# A nanobody against an Arf-GAP domain

The nanobody covers a surface of its target, an Arf-GAP domain-containing protein, that is made mostly of loops with a few helical residues beside them. Charged and polar side chains lie close to hydrophobic ones.

Target sequence: MAAGAGGRKPGSPRDAESEVWSRRVRDLVGSGPGNRLCFECGQRGVTYVDITLGSFVCTGCSGALRGLNPPHRVKSISMTTFTESEVLFLQSRGNEACRKVWLGSFDPRTSLLPDSRDPQKVKEFLQEKYEKKRWEGC

Starting nanobody: EVQLVESGGGVVQPGRSLRLSCAASGFPLALYVMHWVRQAPGKGLEWIGNIYFFGNTNYNPSLKSLVTISRDDSTNTLYLQMNSLRAEDTAIYYCAREDLDTGKLDYWGKGTLVTVSS

Predicted complex (target, then binder):
Amino acid sequence: MAAGAGGRKPGSPRDAESEVWSRRVRDLVGSGPGNRLCFECGQRGVTYVDITLGSFVCTGCSGALRGLNPPHRVKSISMTTFTESEVLFLQSRGNEACRKVWLGSFDPRTSLLPDSRDPQKVKEFLQEKYEKKRWEGC
Amino acid sequence: EVQLVESGGGVVQPGRSLRLSCAASGFPLALYVMHWVRQAPGKGLEWIGNIYFFGNTNYNPSLKSLVTISRDDSTNTLYLQMNSLRAEDTAIYYCAREDLDTGKLDYWGKGTLVTVSS
């Protein structure tokens, strides 16, 4: 990284437009219901979106989501660019809506959440959630 | 209906340990950020700490070495372990659920009284 040059300057209409949409995604973290906490683990520090689902997640959970079969498509909020259609999708979904869909029938008597320090259990939980759709809501 | 019921309070001698319980019903405890908060006589509310979905915890820095929050998902129960209790730990202890949209504590138990006296 060159000293004093902290990134790309807007120099074209497409670059400026892309920055507008990227700013909109950052704003959705604070304005959308439930988006301030990682959808998967509940931790503060939302840094990625899962563009497959429309959810907002932390860095660690973004990695786990990429490990599913099929992998979820995840994008860094600060390090990637977004299109208008992606922003509208994220705005129409968000963590509140995703909880109703993907954890709609979750029952703590029959299912346990993993410990974040056990990556294999996190992977197995996400496979139950997304590959087997175990708790998908009606 | 959402309910939170704290238990395990009582009179305890200084220096001892105590574990409080919070039984949750009407919602899966593990899918919410849960908090412990206390209120000493004549004082305001003091936040103790919280626990996230996958078990990560944060604590009030002034209490961090004295408390541990844990959760048993199979019984839908939240716990607060308190060690080396002192008179200043005398308080009503509450568990509370965080509203995922606003970040405010929207449901509270009625509390359980802990009195530390010799």

Numbering is sequential along each chain and follows no antibody scheme. At the start, the binder's CDR1 lies against target L103, F106, P108 and L113. CDR2 spans the target loops around C41 and S116, while CDR3 reaches target P33, G34, R36, R44 and R99.

All structures here are computed, as is the direction of each binding change, and none has been checked by measurement. Each round makes one replacement in the running best, initially the starting nanobody.

## Round 1. What does F to W at position 53 do?

Prediction: Computed binding stays about level, and the replacement is not kept. In CDR2, F53 rests on target C41 and G42, with a hydrogen bond between its backbone and that of C41. The larger tryptophan also reaches target E40 and bonds to the backbone of E40 and C41, to no evident benefit.

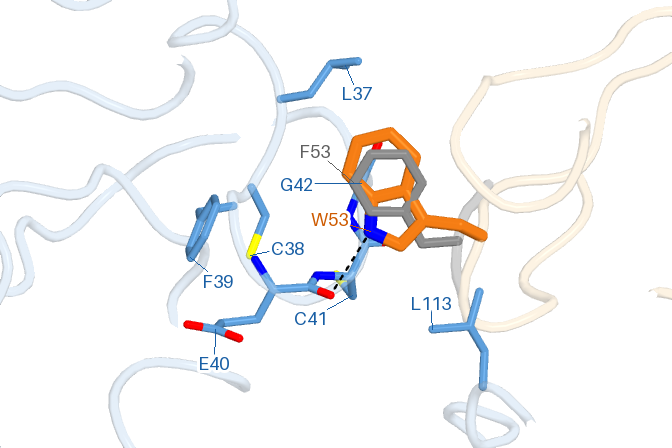
F to W at position 53, with the old side chain gray, the new one orange and target residues, including E40, C41 and G42, blue. Only one of the repeated predictions is pictured each time, with dashes for its possible hydrogen bonds; the discussion ignores those that don't recur across predictions.

## Round 2. How does L to F at position 31 fare?

Prediction: Computed binding goes down, so leucine stays. In CDR1, L31 sits against target L103 and F106, a natural hydrophobic match. The phenylalanine variant cannot be placed reliably, leaving its contacts unknown.

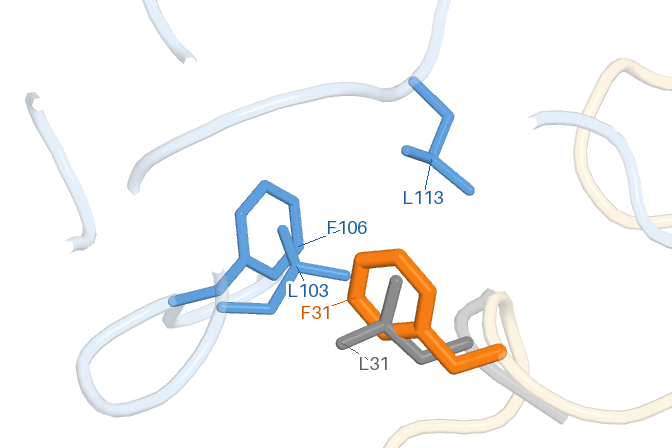
L to F at position 31, beside target L103, F106 and L113.

## Round 3. What follows from F to M at position 53?

Prediction: The predicted effect is negative, and F53 remains. A flexible chain replaces the flat ring lying on target C41 and G42. Shape may matter, but there is no dependable model of the variant to show it.

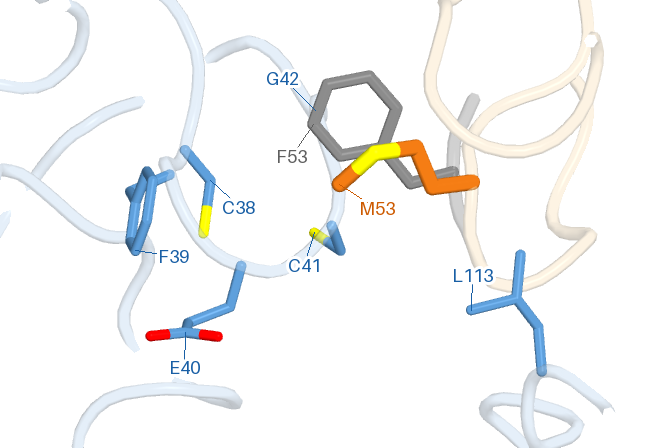
F to M at position 53, near target E40, C41 and G42.

## Round 4. What about L to I at position 31?

Prediction: The variant comes out behind in the prediction and is dropped. Isoleucine matches leucine in size but branches nearer the backbone, which might fit target L103 and F106 less well. Its actual placement is uncertain.

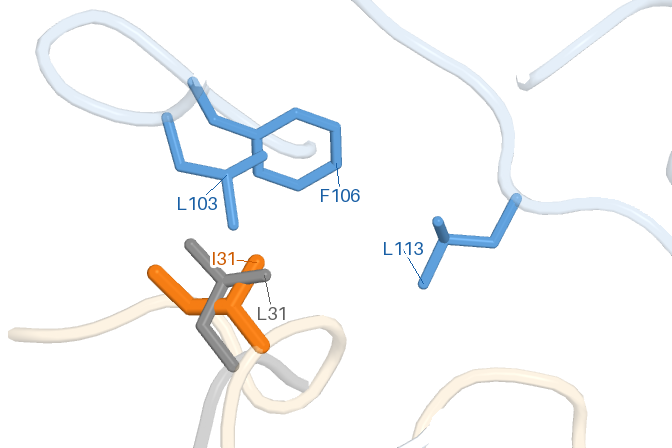
L to I at position 31, with target L103, F106 and L113.

## Round 5. What does G to L at position 103 do?

Prediction: Computed binding goes up sharply, and this becomes the running best. The CDR3 glycine has no lasting contact with the target, whereas the binder's new L103 lies against target R36, L37 and R44. It plausibly buries surface against that leucine and the hydrocarbon stems of the arginines. Elsewhere, the backbone of binder L31 gains a hydrogen bond to target R99, and binder F53 now touches target E40.

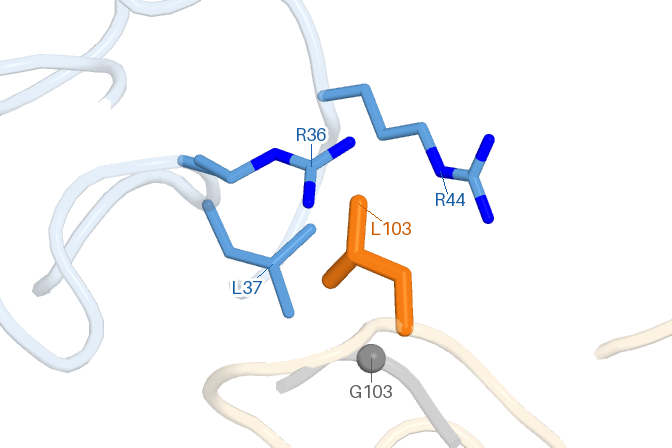
G to L at position 103, beside target R36, L37 and R44.

## Round 6. How does L to F at position 31 fare in this design?

Prediction: The predicted effect is strongly negative, so L31 stays. That leucine now touches target R99, L103 and F106 and bonds to R99 through its backbone. A rigid ring may suit the site poorly, though the variant gives no trustworthy structure.

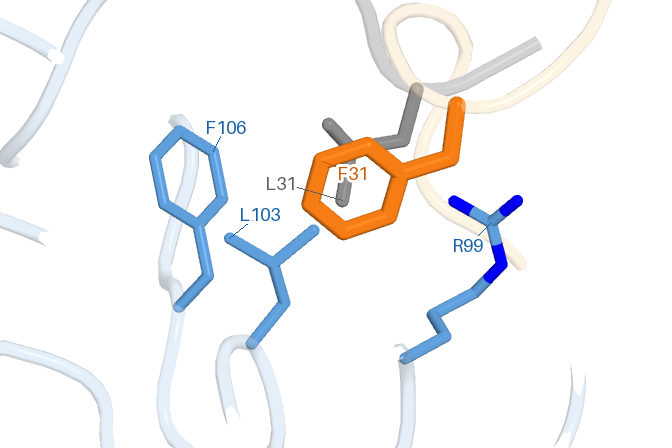
L to F at position 31, near target R99, L103 and F106.

## Round 7. What follows from F to Y at position 53?

Prediction: Computed binding goes down steeply, and the replacement is discarded. Tyrosine adds a hydroxyl to the ring that covers target E40, C41 and G42. With the variant's placement unresolved, contacts cannot explain the loss.

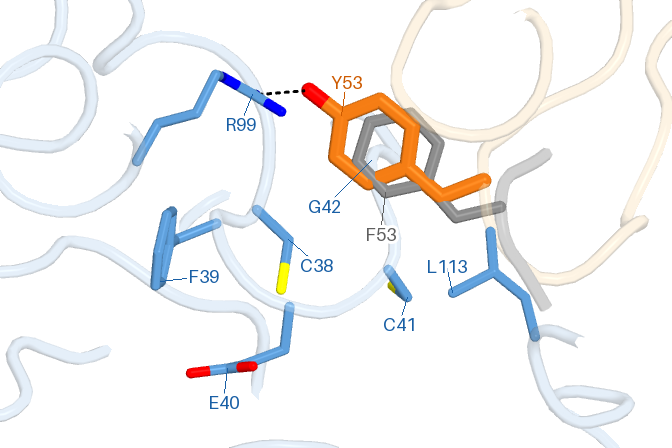
F to Y at position 53, with target E40, C41, G42 and R99.

## Round 8. What about N to E at position 58?

Prediction: The variant comes out ahead in the prediction and becomes the running best, carrying both E58 and L103. Neither asparagine nor glutamate makes a persistent target contact from this CDR2 position, and binder L103 loses touch with target R44. The added negative charge might complement the target's arginines from a distance, but the contacts do not explain the gain.

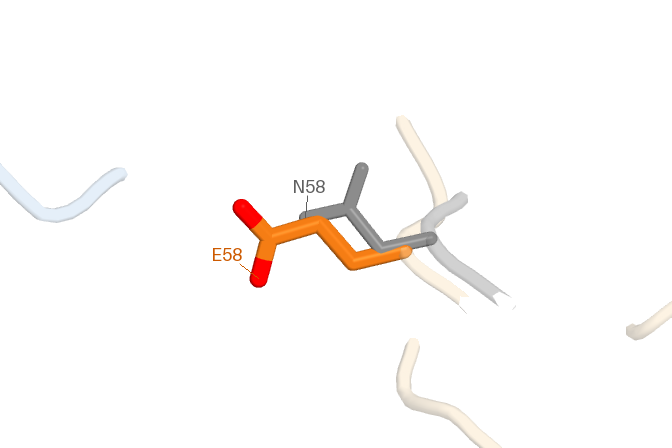
N to E at position 58, with no target residue near enough to draw.

## Round 9. What does L to F at position 29 do?

Prediction: The predicted effect is large and negative, so L29 remains. This CDR1 leucine has no regular contact with the target, and the variant cannot be positioned with confidence. One possibility is that leucine supports the loop from within and a bulkier ring disturbs it.

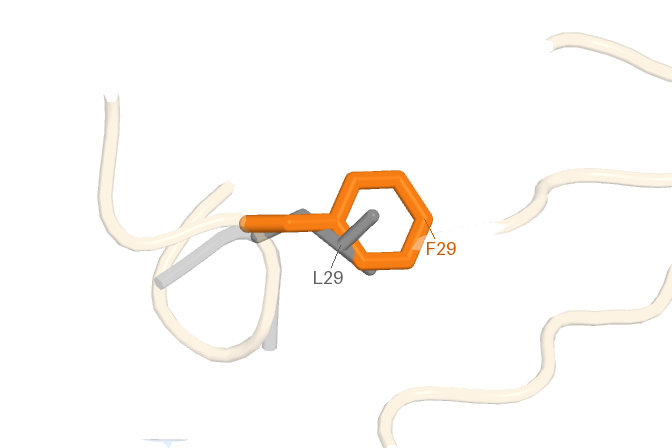
L to F at position 29, with no target residue within drawing range.

## Round 10. How does L to G at position 100 fare?

Prediction: It comes out far behind in the prediction and is not kept. In CDR3, L100 leans on target R99, while glycine only grazes target G34 and L37. Binder P28 also loses target F106, binder F53 loses target E40, and binder L31 loses its hydrogen bond to R99. Leucine may therefore help seat the other loops too.

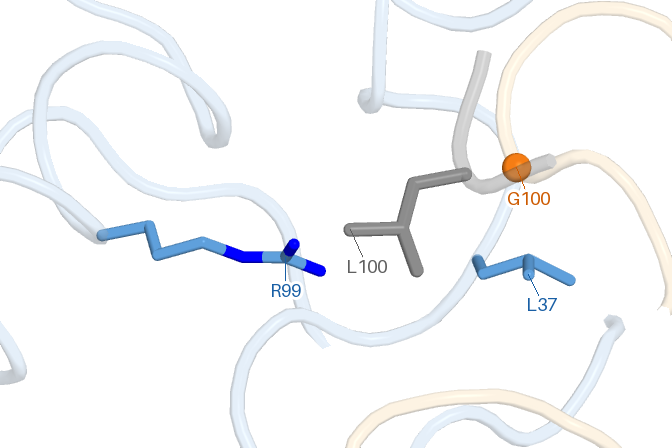
L to G at position 100, beside target L37 and R99.

## Round 11. What does F to W at position 53 do in this design?

Prediction: Computed binding goes down sharply, and F53 stays. Tryptophan keeps the contacts with target E40, C41 and G42, including the backbone hydrogen bond, and adds target F39. However, binder P28, A30 and L31 lose target F106, L113 and L103, respectively. A replacement that is neutral in the starting design now seems to fit at the expense of CDR1.

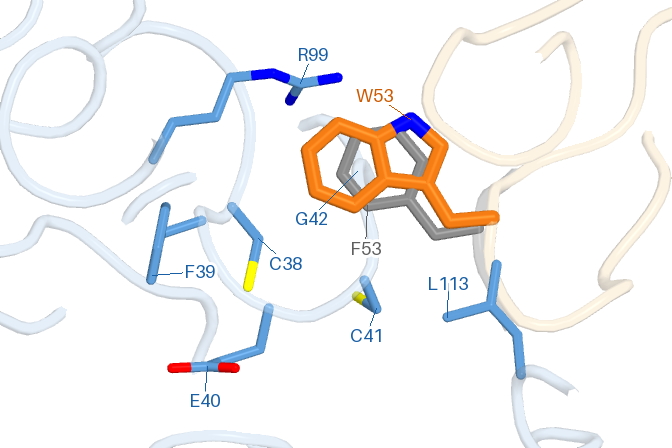
F to W at position 53, near target F39, E40, C41 and G42.

## Round 12. What about F to I at position 53?

Prediction: The predicted effect is strongly negative, leaving the running best unchanged. Isoleucine is hydrophobic but lacks the flat face that phenylalanine presents to target E40, C41 and G42. That explanation is tentative, since no reliable complex emerges.

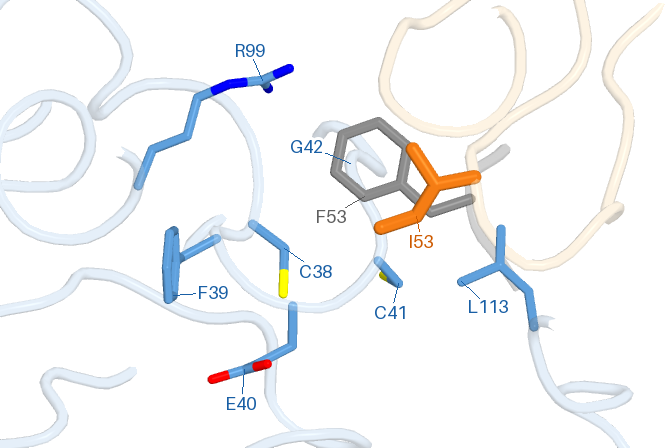
F to I at position 53, with target E40, C41 and G42.

## Round 13. How does L to F at position 31 fare alongside binder E58?

Prediction: The variant comes out far behind in the prediction and is set aside. Like leucine, phenylalanine touches target L103, F106 and L113, but its backbone no longer bonds to target R99. Binder P28, F53 and L100 lose target F106, E40 and R99, respectively, although the backbone of binder D101 gains a hydrogen bond to target R36. The ring appears to unsettle the wider interface.

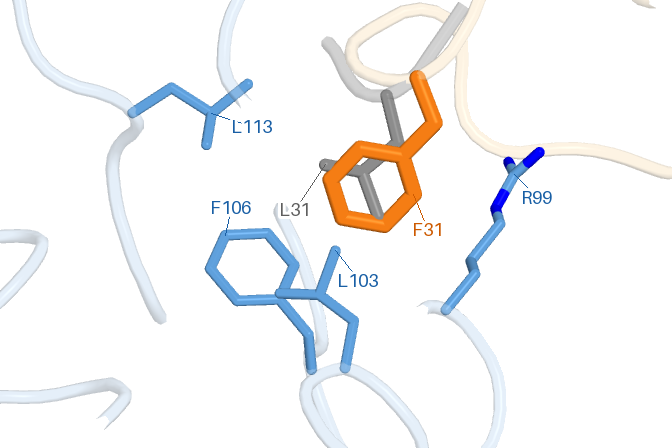
L to F at position 31, among target R99, L103, F106 and L113.

## Round 14. What follows from L to K at position 31?

Prediction: Computed binding goes down a long way, so leucine is retained. Lysine would bring a charge to the spot where leucine meets target L103, F106 and L113, close to the positive R99. That is probably unfavorable, though the variant's own arrangement is uncertain.

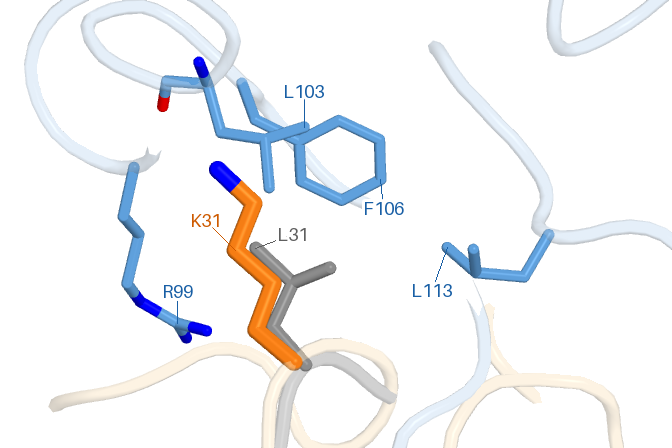
L to K at position 31, overlaid on the earlier design's pose beside target R99, L103, F106 and L113.

## Round 15. What does F to Y at position 53 do alongside binder E58?

Prediction: The predicted effect is again strongly negative, and F53 remains. Tyrosine keeps target C41 and G42 and the backbone bond, and adds a hydrogen bond to target R99. It no longer rests on target E40, however, and binder P28 loses target F106. The new bond apparently cannot make up for the altered packing.

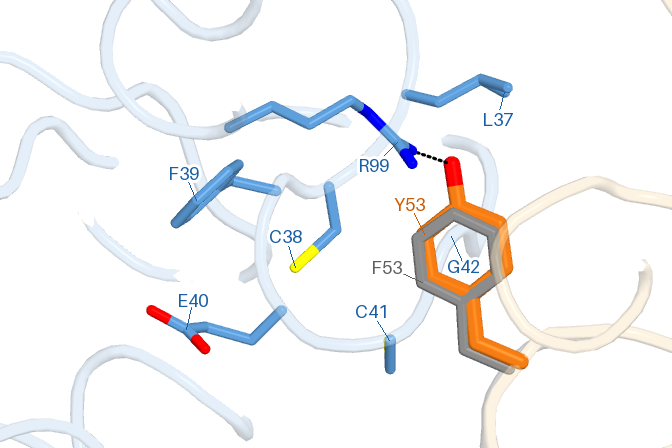
F to Y at position 53, near target E40, C41, G42 and R99.

## Round 16. How does F to L at position 54 fare?

Prediction: Computed binding goes down steeply, so F54 stays. This CDR2 ring nestles among target E40, C41, L113, P114, S116, V122 and F125, and its backbone bonds to that of S116. The smaller leucine may underfill the pocket, but it cannot be modelled there with confidence.

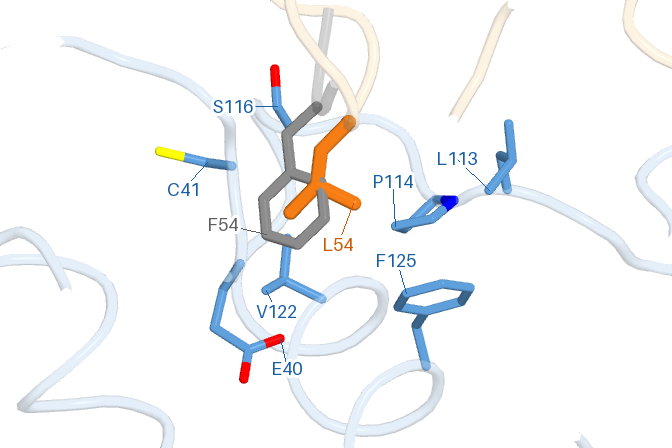
F to L at position 54, among target L113, P114, S116, V122 and F125.

## Round 17. What about L to T at position 100?

Prediction: Threonine comes out far behind in the prediction and is dropped. Where leucine rests on target R99, this shorter, polar residue merely brushes target G34 and R99. Binder P28 and F53 also lose target F106 and E40, respectively. As with glycine, insufficient nonpolar reach is a likely cause.

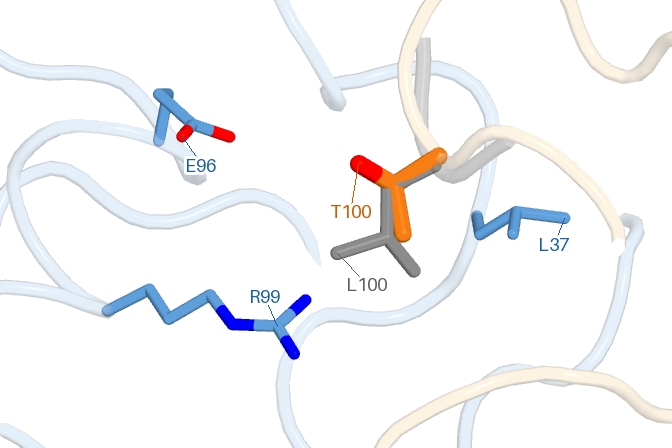
L to T at position 100, with target L37, E96 and R99.

## Round 18. What follows from Y to T at position 52?

Prediction: Computed binding goes down, and Y52 is kept. This CDR2 tyrosine covers target G42, Q43 and R44, whereas threonine gives up R44 and bonds to the backbone of target C41. Binder P28 loses target F106, and binder L31 loses target L103 and its bond to R99. Binder D101 gains a salt bridge with target R99 but nears the like-charged target E96. Tyrosine's breadth may help hold the binder's orientation.

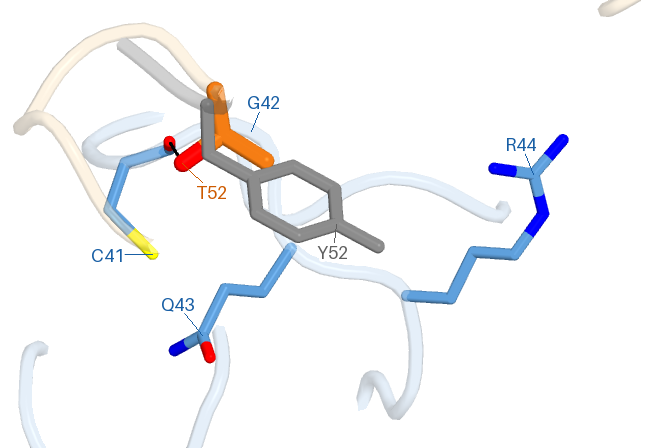
Y to T at position 52, beside target C41, G42, Q43 and R44.

## The resulting design

The overall best is the design from round 8, combining G to L at position 103 with N to E at position 58. Its predicted binding is far better than that of the start, and its interface is modelled with confidence.

Final nanobody: EVQLVESGGGVVQPGRSLRLSCAASGFPLALYVMHWVRQAPGKGLEWIGNIYFFGNTEYNPSLKSLVTISRDDSTNTLYLQMNSLRAEDTAIYYCAREDLDTLKLDYWGKGTLVTVSS

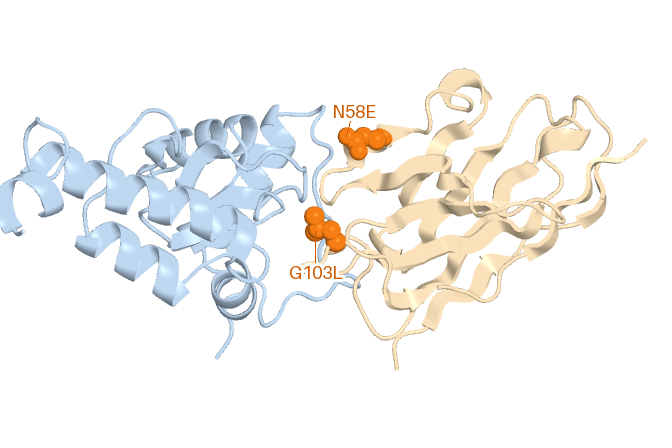
The whole final complex, with the target pale blue, the binder pale orange and the replaced side chains, E58 and L103, as orange spheres.

## What this target wants from a binder

The predictions favor aromatic residues in CDR2: F54 in the pocket lined by target L113, V122 and F125, F53 against target E40 to G42, and Y52 across target G42 to R44. They favor leucine at binder position 31 for the hydrophobic patch around target F106, at 100 against target R99, and at 103 against target R36 and L37. Polar links accompany this packing, including backbone hydrogen bonds to target C41 and S116 and a salt bridge from binder E98 to target R44. Away from direct contact, binder E58 and L29 are preferred, for less certain reasons.

The predictions argue against shrinking binder positions 52, 54 or 100, putting a ring, an earlier branch or a positive charge at 31, and exchanging F53 even for a close relative. A new local contact is best judged together with what the other loops lose.